Designing a minibinder against a Nitrospirota MoaD/ThiS family protein

This site on a MoaD/ThiS family protein from Nitrospirota asks a binder to cover nonpolar side chains on a set of strands while also accommodating the lysines, polar side chains and loop backbone around them. Burying hydrocarbon is generally favorable, but a polar group that loses its water needs another partner at the right distance and angle. All structures and binding outcomes here are computed, and none has been measured.

Target sequence: MVTVLVLGNTLRDAVGESQIEVDLAAPTTVKKLIEANPDQLGGLLRFIVSREALITVNKKIGTEDSPVKDGDTVKFAHQSRTSYDGTRDIPI

Starting minibinder, 85 residues: GSSKSDAEEMIEEFADMAMDYIDSYKEENKDEKSLEKFIREVIRYFGNQAFDEILDNNSNINEDEAKEIADKFARELEELIKKKK

Here is the predicted structure of the unmutated complex.
């Protein structure tokens, strides 16, 4: 099983849960894991495609292309587009 | 209330992920200046996340109030990160 942890209300509203266990028969990537489990994880897809999600795999910085294998933990948090202190560095 | 308890839980969850990001970076990068810059970016990202969540979940507060709460949260997150590392 892969454990998926969803952090913050924005992403939790999109998925309906804060922790999701999914079965994995063979190694995959973060994006393919989401696409293969649309009922449980599909709400995350738009955030991944728009680069609005921060990702870790087993406590290491990840991307949508990061490898995922059985027993892994994947975390997602929402990347805010509104910045109260750094807007002038990166327009949103 | 539940909104205060939810905010405290959110802080802990974001701090945990922030530490994951920092620890991952430290394993691959030994330069102290680069680490300090990365920590500031991590605090900025999670401060921005807190601002968004506060504003979205509290229709009775304005942007200035949300900024004040998010700024306090970002400073507290910075202190938590420094104490752990």
């Amino acid at each position: 099983m892969v454990t998926v942890l969803v952090l913050g209300n924005t992403l939790r509203d999109a998925v309906g849960e804060s922790q999701i266990e999914v079965d994995l028969a063979a190694p995959t990537t973060v994006k393919k894991l989401i696409e293969a489990n649309p009922d449980q994880l599909g709400g995350l897809l738009r955030f991944i495609v728009s680069r609005e999600a921060l990702i870790t795999v087993n406590k290491k910085i990840g991307t949508e292309d990061s490898p995922v294998k059985d027993g892994d933990t994947v975390k997602f948090a929402h990347q805010s587009r509104t910045s109260y202190d750094g807007t002038r560095d990166i327009p949103i | 209330g539940s909104s205060k308890s939810d905010a405290e839980e959110m802080i802990e969850e974001f701090a945990d992920m922030a530490m994951d990001y920092i620890d991952s970076y430290k394993e691959e990068n030994k330069d102290e200046k680069s680490l300090e810059k990365f920590i500031r970016e991590v605090i900025r990202y999670f401060g921005n996340q807190a601002f968004d969540e506060i504003l979205d979940n509290n229709s009775n507060i304005n942007e200035d109030e949300a900024k004040e709460i998010a700024d306090k949260f970002a400073r507290e997150l910075e202190e938590l990160i420094k104490k752990k590392k």

In the starting model, binder helix 1 lays M17 and Y21 across the target's strands around L54 and T56, while binder E13 pairs with target R12, and binder D16 and D20 with target K75. Helix 2 reaches target N9, H78 and S80, among others. This design is the current lead until a variant improves on it. Every mutation is in the binder and is made on the current lead.

The first design, E53D, shortens a helix 2 glutamate that rests against target G8 and N9 and hydrogen bonds to the N9 backbone. The predicted verdict is inconsequential, and the current lead stays. Aspartate keeps those contacts and adds a bond from its own backbone to N9, while binder Y45 gains bonds to the backbone of target H78 and Q79. These additions bring no evident net gain.

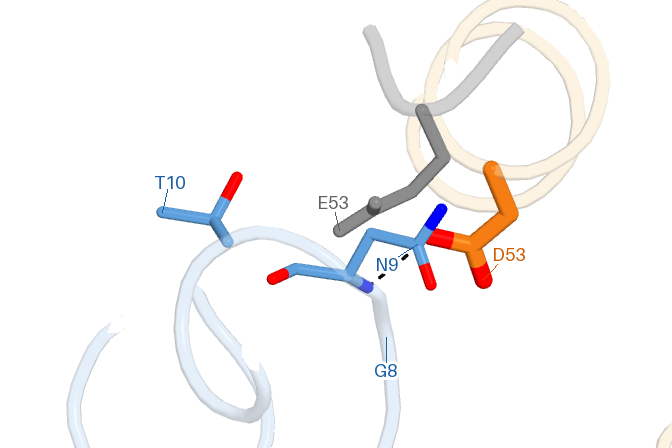
E53D beside target G8, N9 and T10, with the old side chain in gray, the new one in orange and target residues in blue. Only one of the repeated predictions is pictured each time, with dashes for its possible hydrogen bonds; the discussion ignores those that don't recur across predictions.

D52L puts a nonpolar side chain in place of a helix 2 aspartate that hydrogen bonds to target S80. The computed interaction is essentially unaffected, so D52 remains. Leucine lies against target Y84 instead, and binder F14 loses contact with target L7. The new packing may roughly offset the losses.

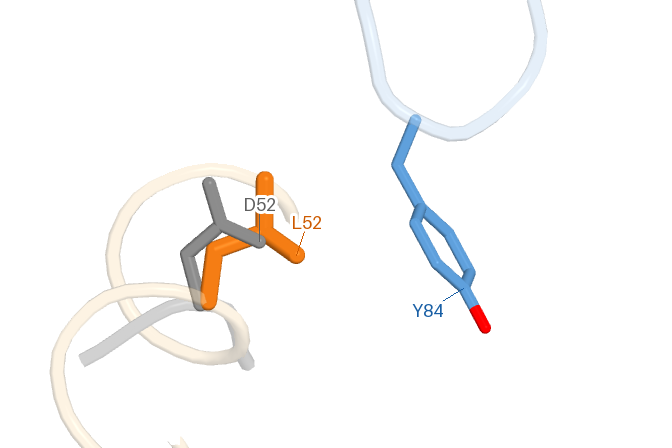
D52L near target Y84, with the old binder superimposed on the new pose.

E53H brings an imidazole ring to the position that touches target G8 and N9. The model suggests that this loosens binding relative to the current lead, and it is dropped. The variant cannot be placed reliably, so its contacts are unknown. A rigid, mostly neutral ring may be a poor substitute for a flexible carboxylate beside the target's backbone.

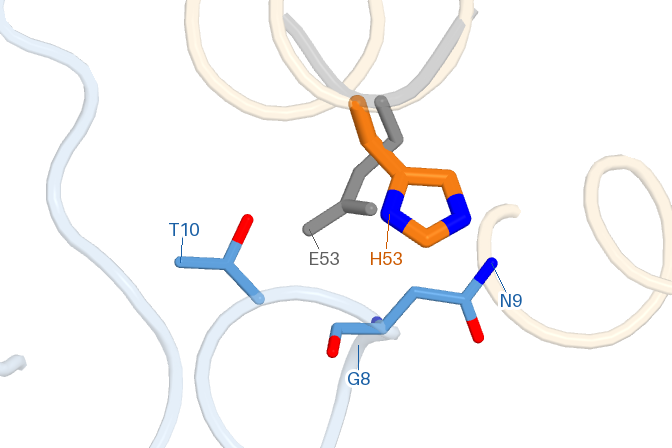
E53H near target G8, N9 and T10, with the variant superimposed on the earlier design's pose.

D16Q replaces a helix 1 aspartate that forms a salt bridge with target K75. The variant is assessed as detrimental to predicted binding, and D16 stays. No dependable arrangement of the complex emerges, but glutamine is neutral and cannot form that salt bridge, which is the likeliest cost.

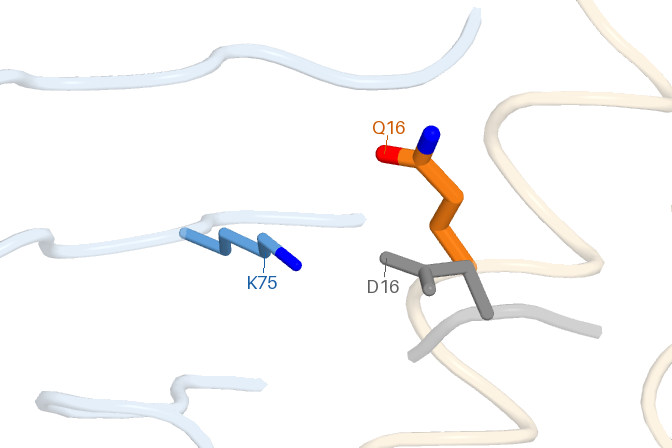
D16Q with target K75.

M17I changes the helix 1 residue that lies over target L7, L54, I55, T56, K75, F76 and A77. The predicted interaction benefits, and this design becomes the current lead. Isoleucine gives up I55 and F76 but keeps the rest. Elsewhere, binder D16 now packs against target K75, binder D20 bonds to target T56 and binder Q49 to the backbone of target S80, while binder F14 leaves target L7. The compact, branched side chain may seat the helix better for its polar neighbors, despite covering less of the strands itself.

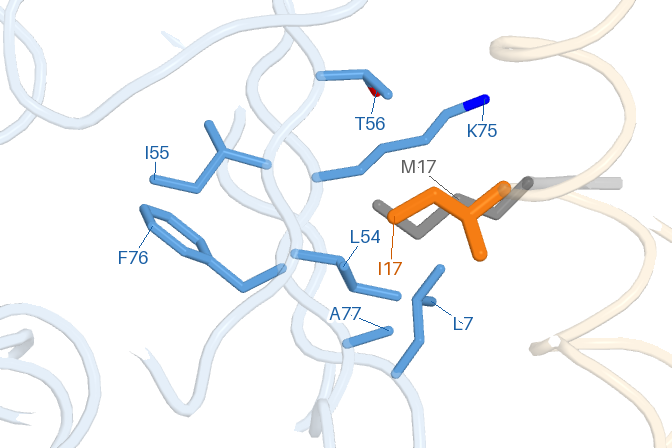
M17I among target L7, L54, I55, T56, K75, F76 and A77.

D20E lengthens a helix 1 aspartate that sits against target T56, K59 and K75, with a hydrogen bond to T56 and a salt bridge to K75. Modeling suggests looser binding than the current lead has, so D20 is retained. The variant's placement is uncertain. Since the charge is unchanged, extra length or flexibility is the probable cause.

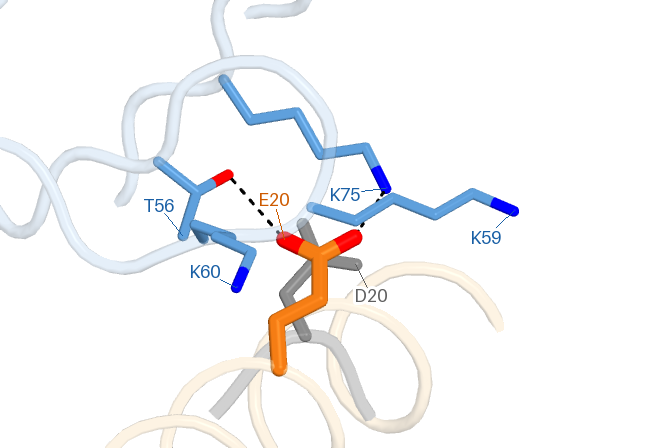
D20E with target T56, K59, K60 and K75.

E53L removes a carboxylate that, in the current lead, hydrogen bonds to target T10, its backbone, and target H78. The predicted verdict is strongly detrimental, and the mutation is discarded. There is no trustworthy model of the new contacts. A leucine side chain cannot make hydrogen bonds, so it would plausibly leave these polar groups without a partner.

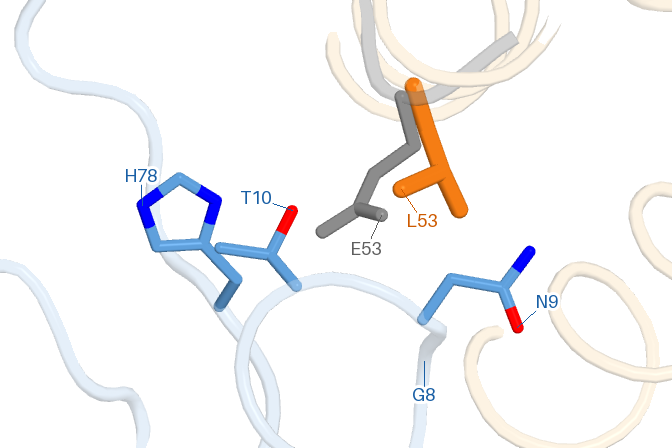
E53L near target G8, N9, T10 and H78, with the variant superimposed on the earlier design's pose.

Q49Y/D52Y places two tyrosines on helix 2, where Q49 bonds to the backbone of target S80 and D52 lies against target Y84. The computed interaction suffers, and neither mutation is kept. The model does not settle on a binding mode. The rings may crowd the target's loop, but the effect cannot be assigned to either one alone.

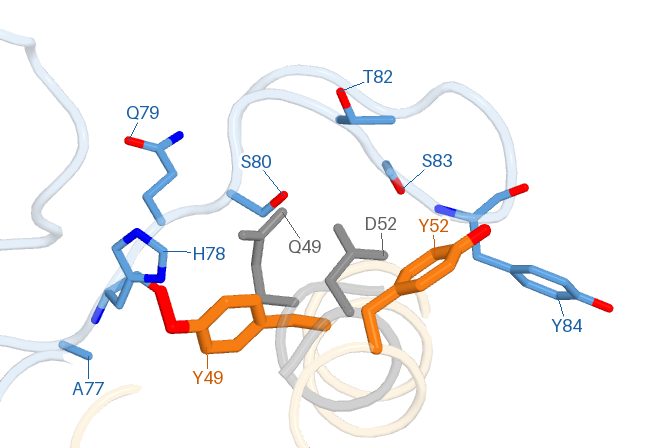
Q49Y/D52Y beside target A77, H78, Q79, S80, T82, S83 and Y84.

E53D is now made in the presence of I17, with the glutamate bonded to target T10 and H78. The modeled complex suggests little change in binding, and the current lead keeps E53. Aspartate bonds to target T10 and the backbone of target N9, and no longer reaches H78. In this setting, the new partners appear to compensate for the old.

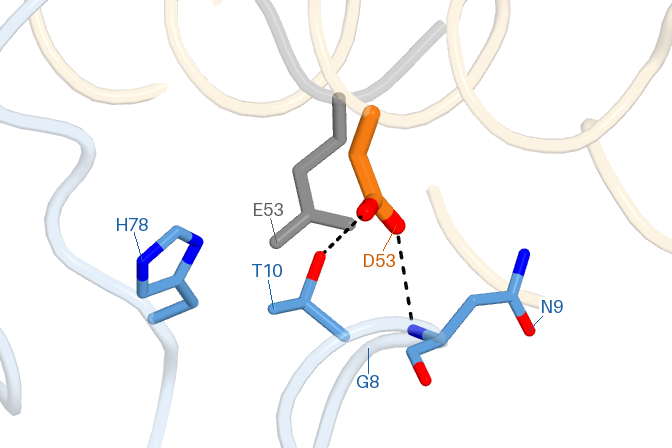
E53D with target G8, N9, T10 and H78.

I17L/E53S alters both the isoleucine that covers target L7, L54, T56, K75 and A77 and the glutamate that bonds to target T10 and H78. The pair is judged highly detrimental to predicted binding and is set aside. No reliable contacts are available. Leucine branches farther from the backbone, and serine lacks glutamate's reach and charge, so either or both could be responsible.

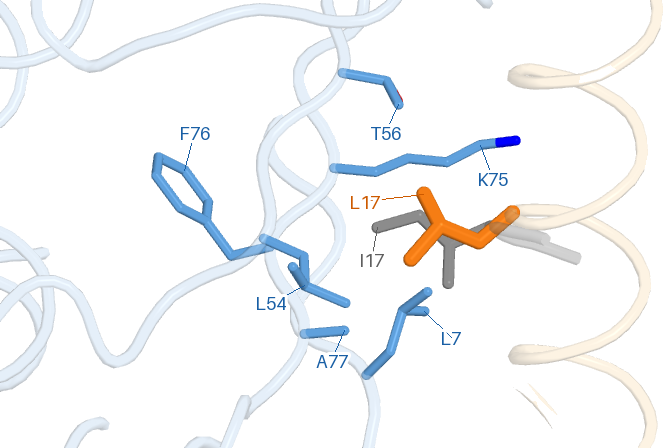
The I17L mutation among target L7, L54, T56, K75, F76 and A77.

E27G removes a helix 1 side chain that forms a salt bridge with target K60. The predicted interaction is about the same, and E27 stays. Glycine makes no lasting contact, and binder Q49 loses its bond to the backbone of target S80. The salt bridge seems to contribute little, perhaps because water competes well for both charges.

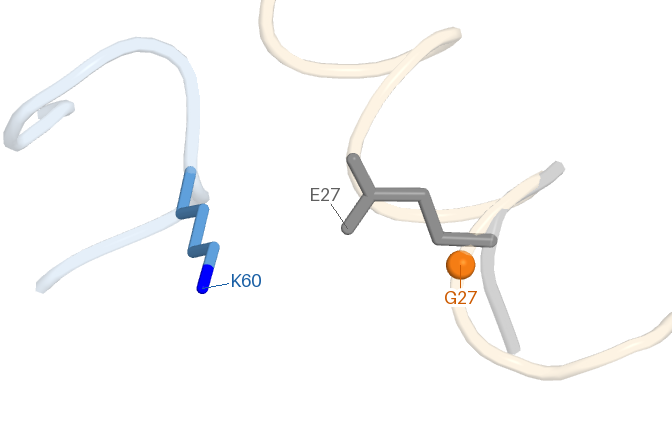
E27G with target K60.

F51Y adds a hydroxyl to a helix 2 ring that leans on target Y84. The model suggests that binding does not appreciably change, so F51 remains. Tyrosine has no persistent contact with the target, which implies that this particular ring contact is dispensable.

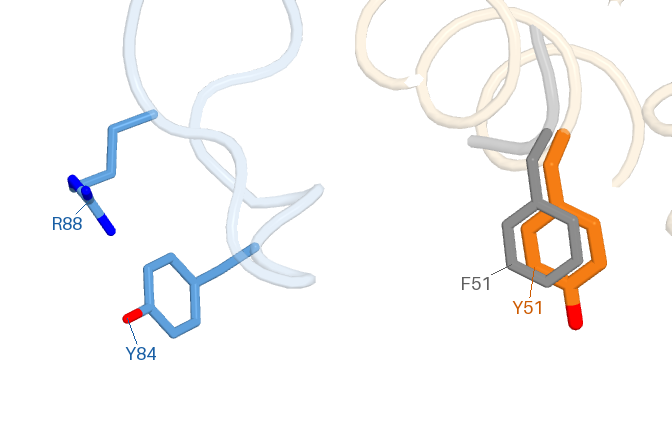
F51Y near target Y84 and R88.

D6N/E41R replaces two acidic residues, on helices 1 and 2 respectively, neither of which has a stable contact with the target. The predicted verdict is strongly beneficial, and both mutations join M17I in the current lead. Binder N6 hydrogen bonds to target N9, while binder R41 only grazes target D89, I90 and P91. These modest contacts do not readily explain so large a gain. The shift toward positive charge may help, for example by easing repulsion near target D89, but neither mutation is tested alone.

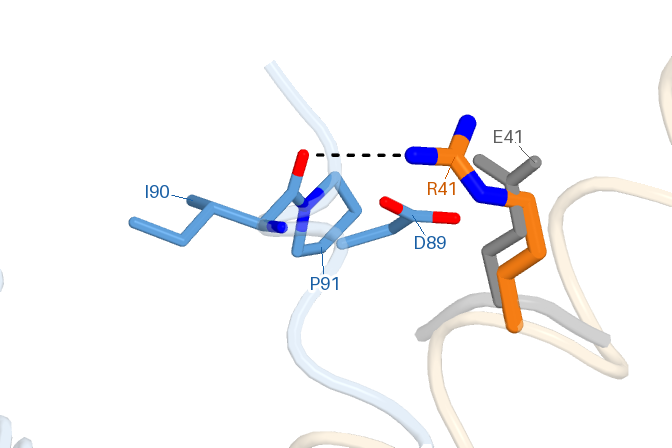
The E41R mutation near target D89, I90 and P91.

F14Y adds a hydroxyl to the helix 1 ring that touches target G8 and A77. The computed interaction benefits, and Y14 is carried into the current lead. The ring stays against A77 and the residue now hydrogen bonds to the backbone of target H78. Binder Y45, Q49 and D52 also gain packing against target D89, Q79 and Y84, respectively. Tyrosine probably suits this spot because a nonpolar strand residue lies right beside an available backbone group.

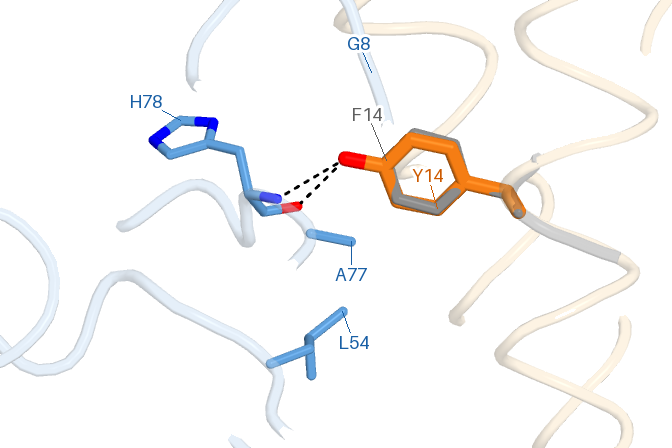
F14Y with target G8, L54, A77 and H78.

E53D is applied to this new background, where residue 53 hydrogen bonds with target N9, T10 and H78, including the backbone of the first two. The modeled complex suggests much looser binding than the current lead has, and E53 is retained. Aspartate touches target G8 and N9 and keeps some bonding to N9 and T10, but loses their backbone groups and H78. The bond from binder Y14 to target H78 also goes, as does the contact of binder Y45 with target D89. Since the same mutation is neutral in earlier backgrounds, glutamate's reach seems to matter once the surrounding network is more developed.

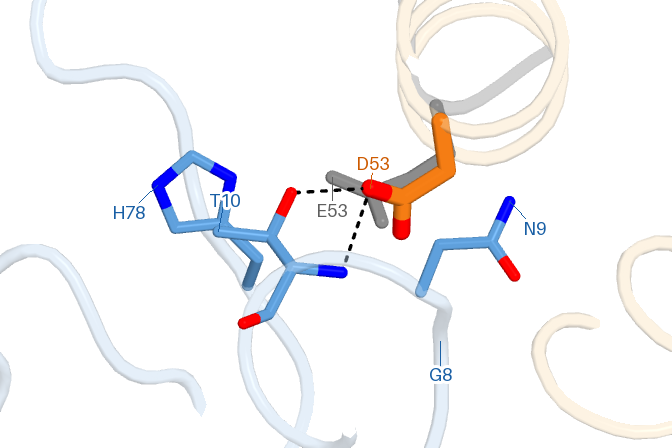
E53D beside target G8, N9, T10 and H78.

D20E is also revisited, with the aspartate still engaging target T56, K59 and K75. The variant is rated strongly detrimental to predicted binding, so D20 stays. Glutamate preserves the hydrogen bond and salt bridge, and binder Q49 gains contact with target S80. Farther along helix 1, however, binder N6 loses its bond to target N9 and binder M10 leaves target G8 and N9. The longer side chain may keep its local partners only by displacing the helix.

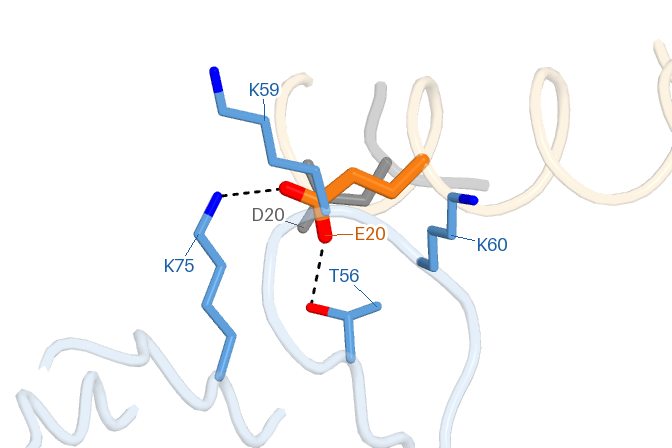
D20E beside target T56, K59, K60 and K75.

E13D shortens a helix 1 glutamate that touches target L7, bonds to the backbone of target G8 and pairs with target R12. The predicted interaction is largely unaffected, and the current lead stands. Aspartate keeps all of these contacts, although binder D52 loses touch with target Y84. Target R12 may be flexible enough to meet either acid.

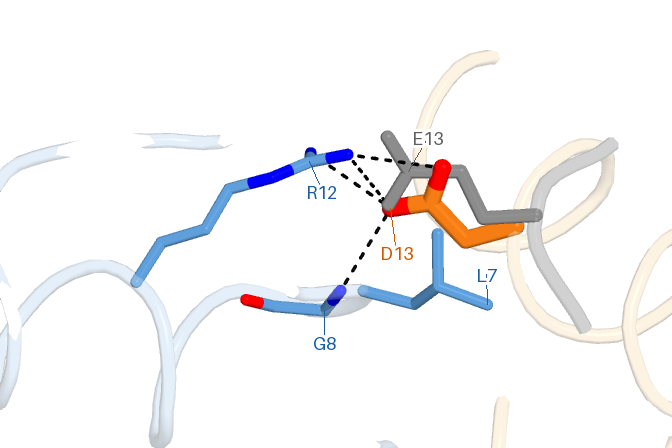
E13D with target L7, G8 and R12.

The best design overall is D6N/F14Y/M17I/E41R. It is predicted to bind far better than the starting design, and its interface is modeled with confidence.

Final sequence: GSSKSNAEEMIEEYADIAMDYIDSYKEENKDEKSLEKFIRRVIRYFGNQAFDEILDNNSNINEDEAKEIADKFARELEELIKKKK

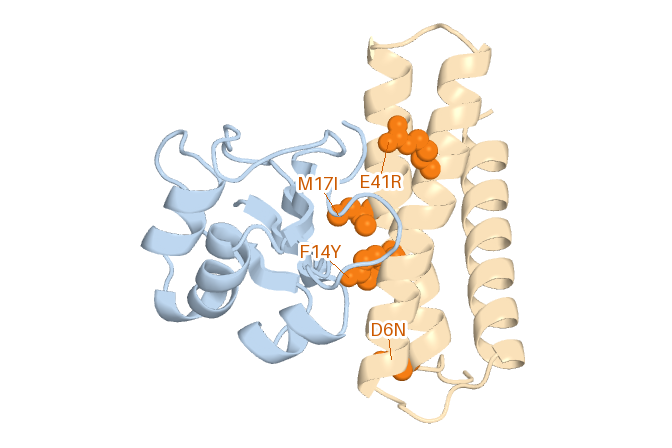
The whole final complex, with the target in pale blue, the binder in pale orange and the D6N/F14Y/M17I/E41R side chains as orange spheres.

The predictions favor a binder with a compact nonpolar center and closely fitted polar groups around it. At binder position 17, isoleucine is preferred to methionine over target L7, L54, T56 and A77, with binder Y21 and F46 packing nearby in the model, though untested. At position 14, tyrosine is preferred to phenylalanine, offering both a ring and a bond to the backbone of target H78. Binder N6 and R41 are favored as a pair over the original acids, with their separate contributions unresolved.

The binder's acidic positions have different needs. The predictions favor aspartate at 16 and 20, facing target K75, and glutamate at 53, spanning target N9, T10 and H78, whereas position 13 accepts either acid. Positions 27, 51 and 52 tolerate the single mutations tried without gaining from them. The changes to avoid for predicted binding are glutamine at 16, glutamate at 20, histidine or leucine at 53, and the combinations Q49Y/D52Y and I17L/E53S. Aspartate at 53 is also disfavored in the final background, so even a conservative mutation that once looked harmless needs rechecking as the interface around it changes.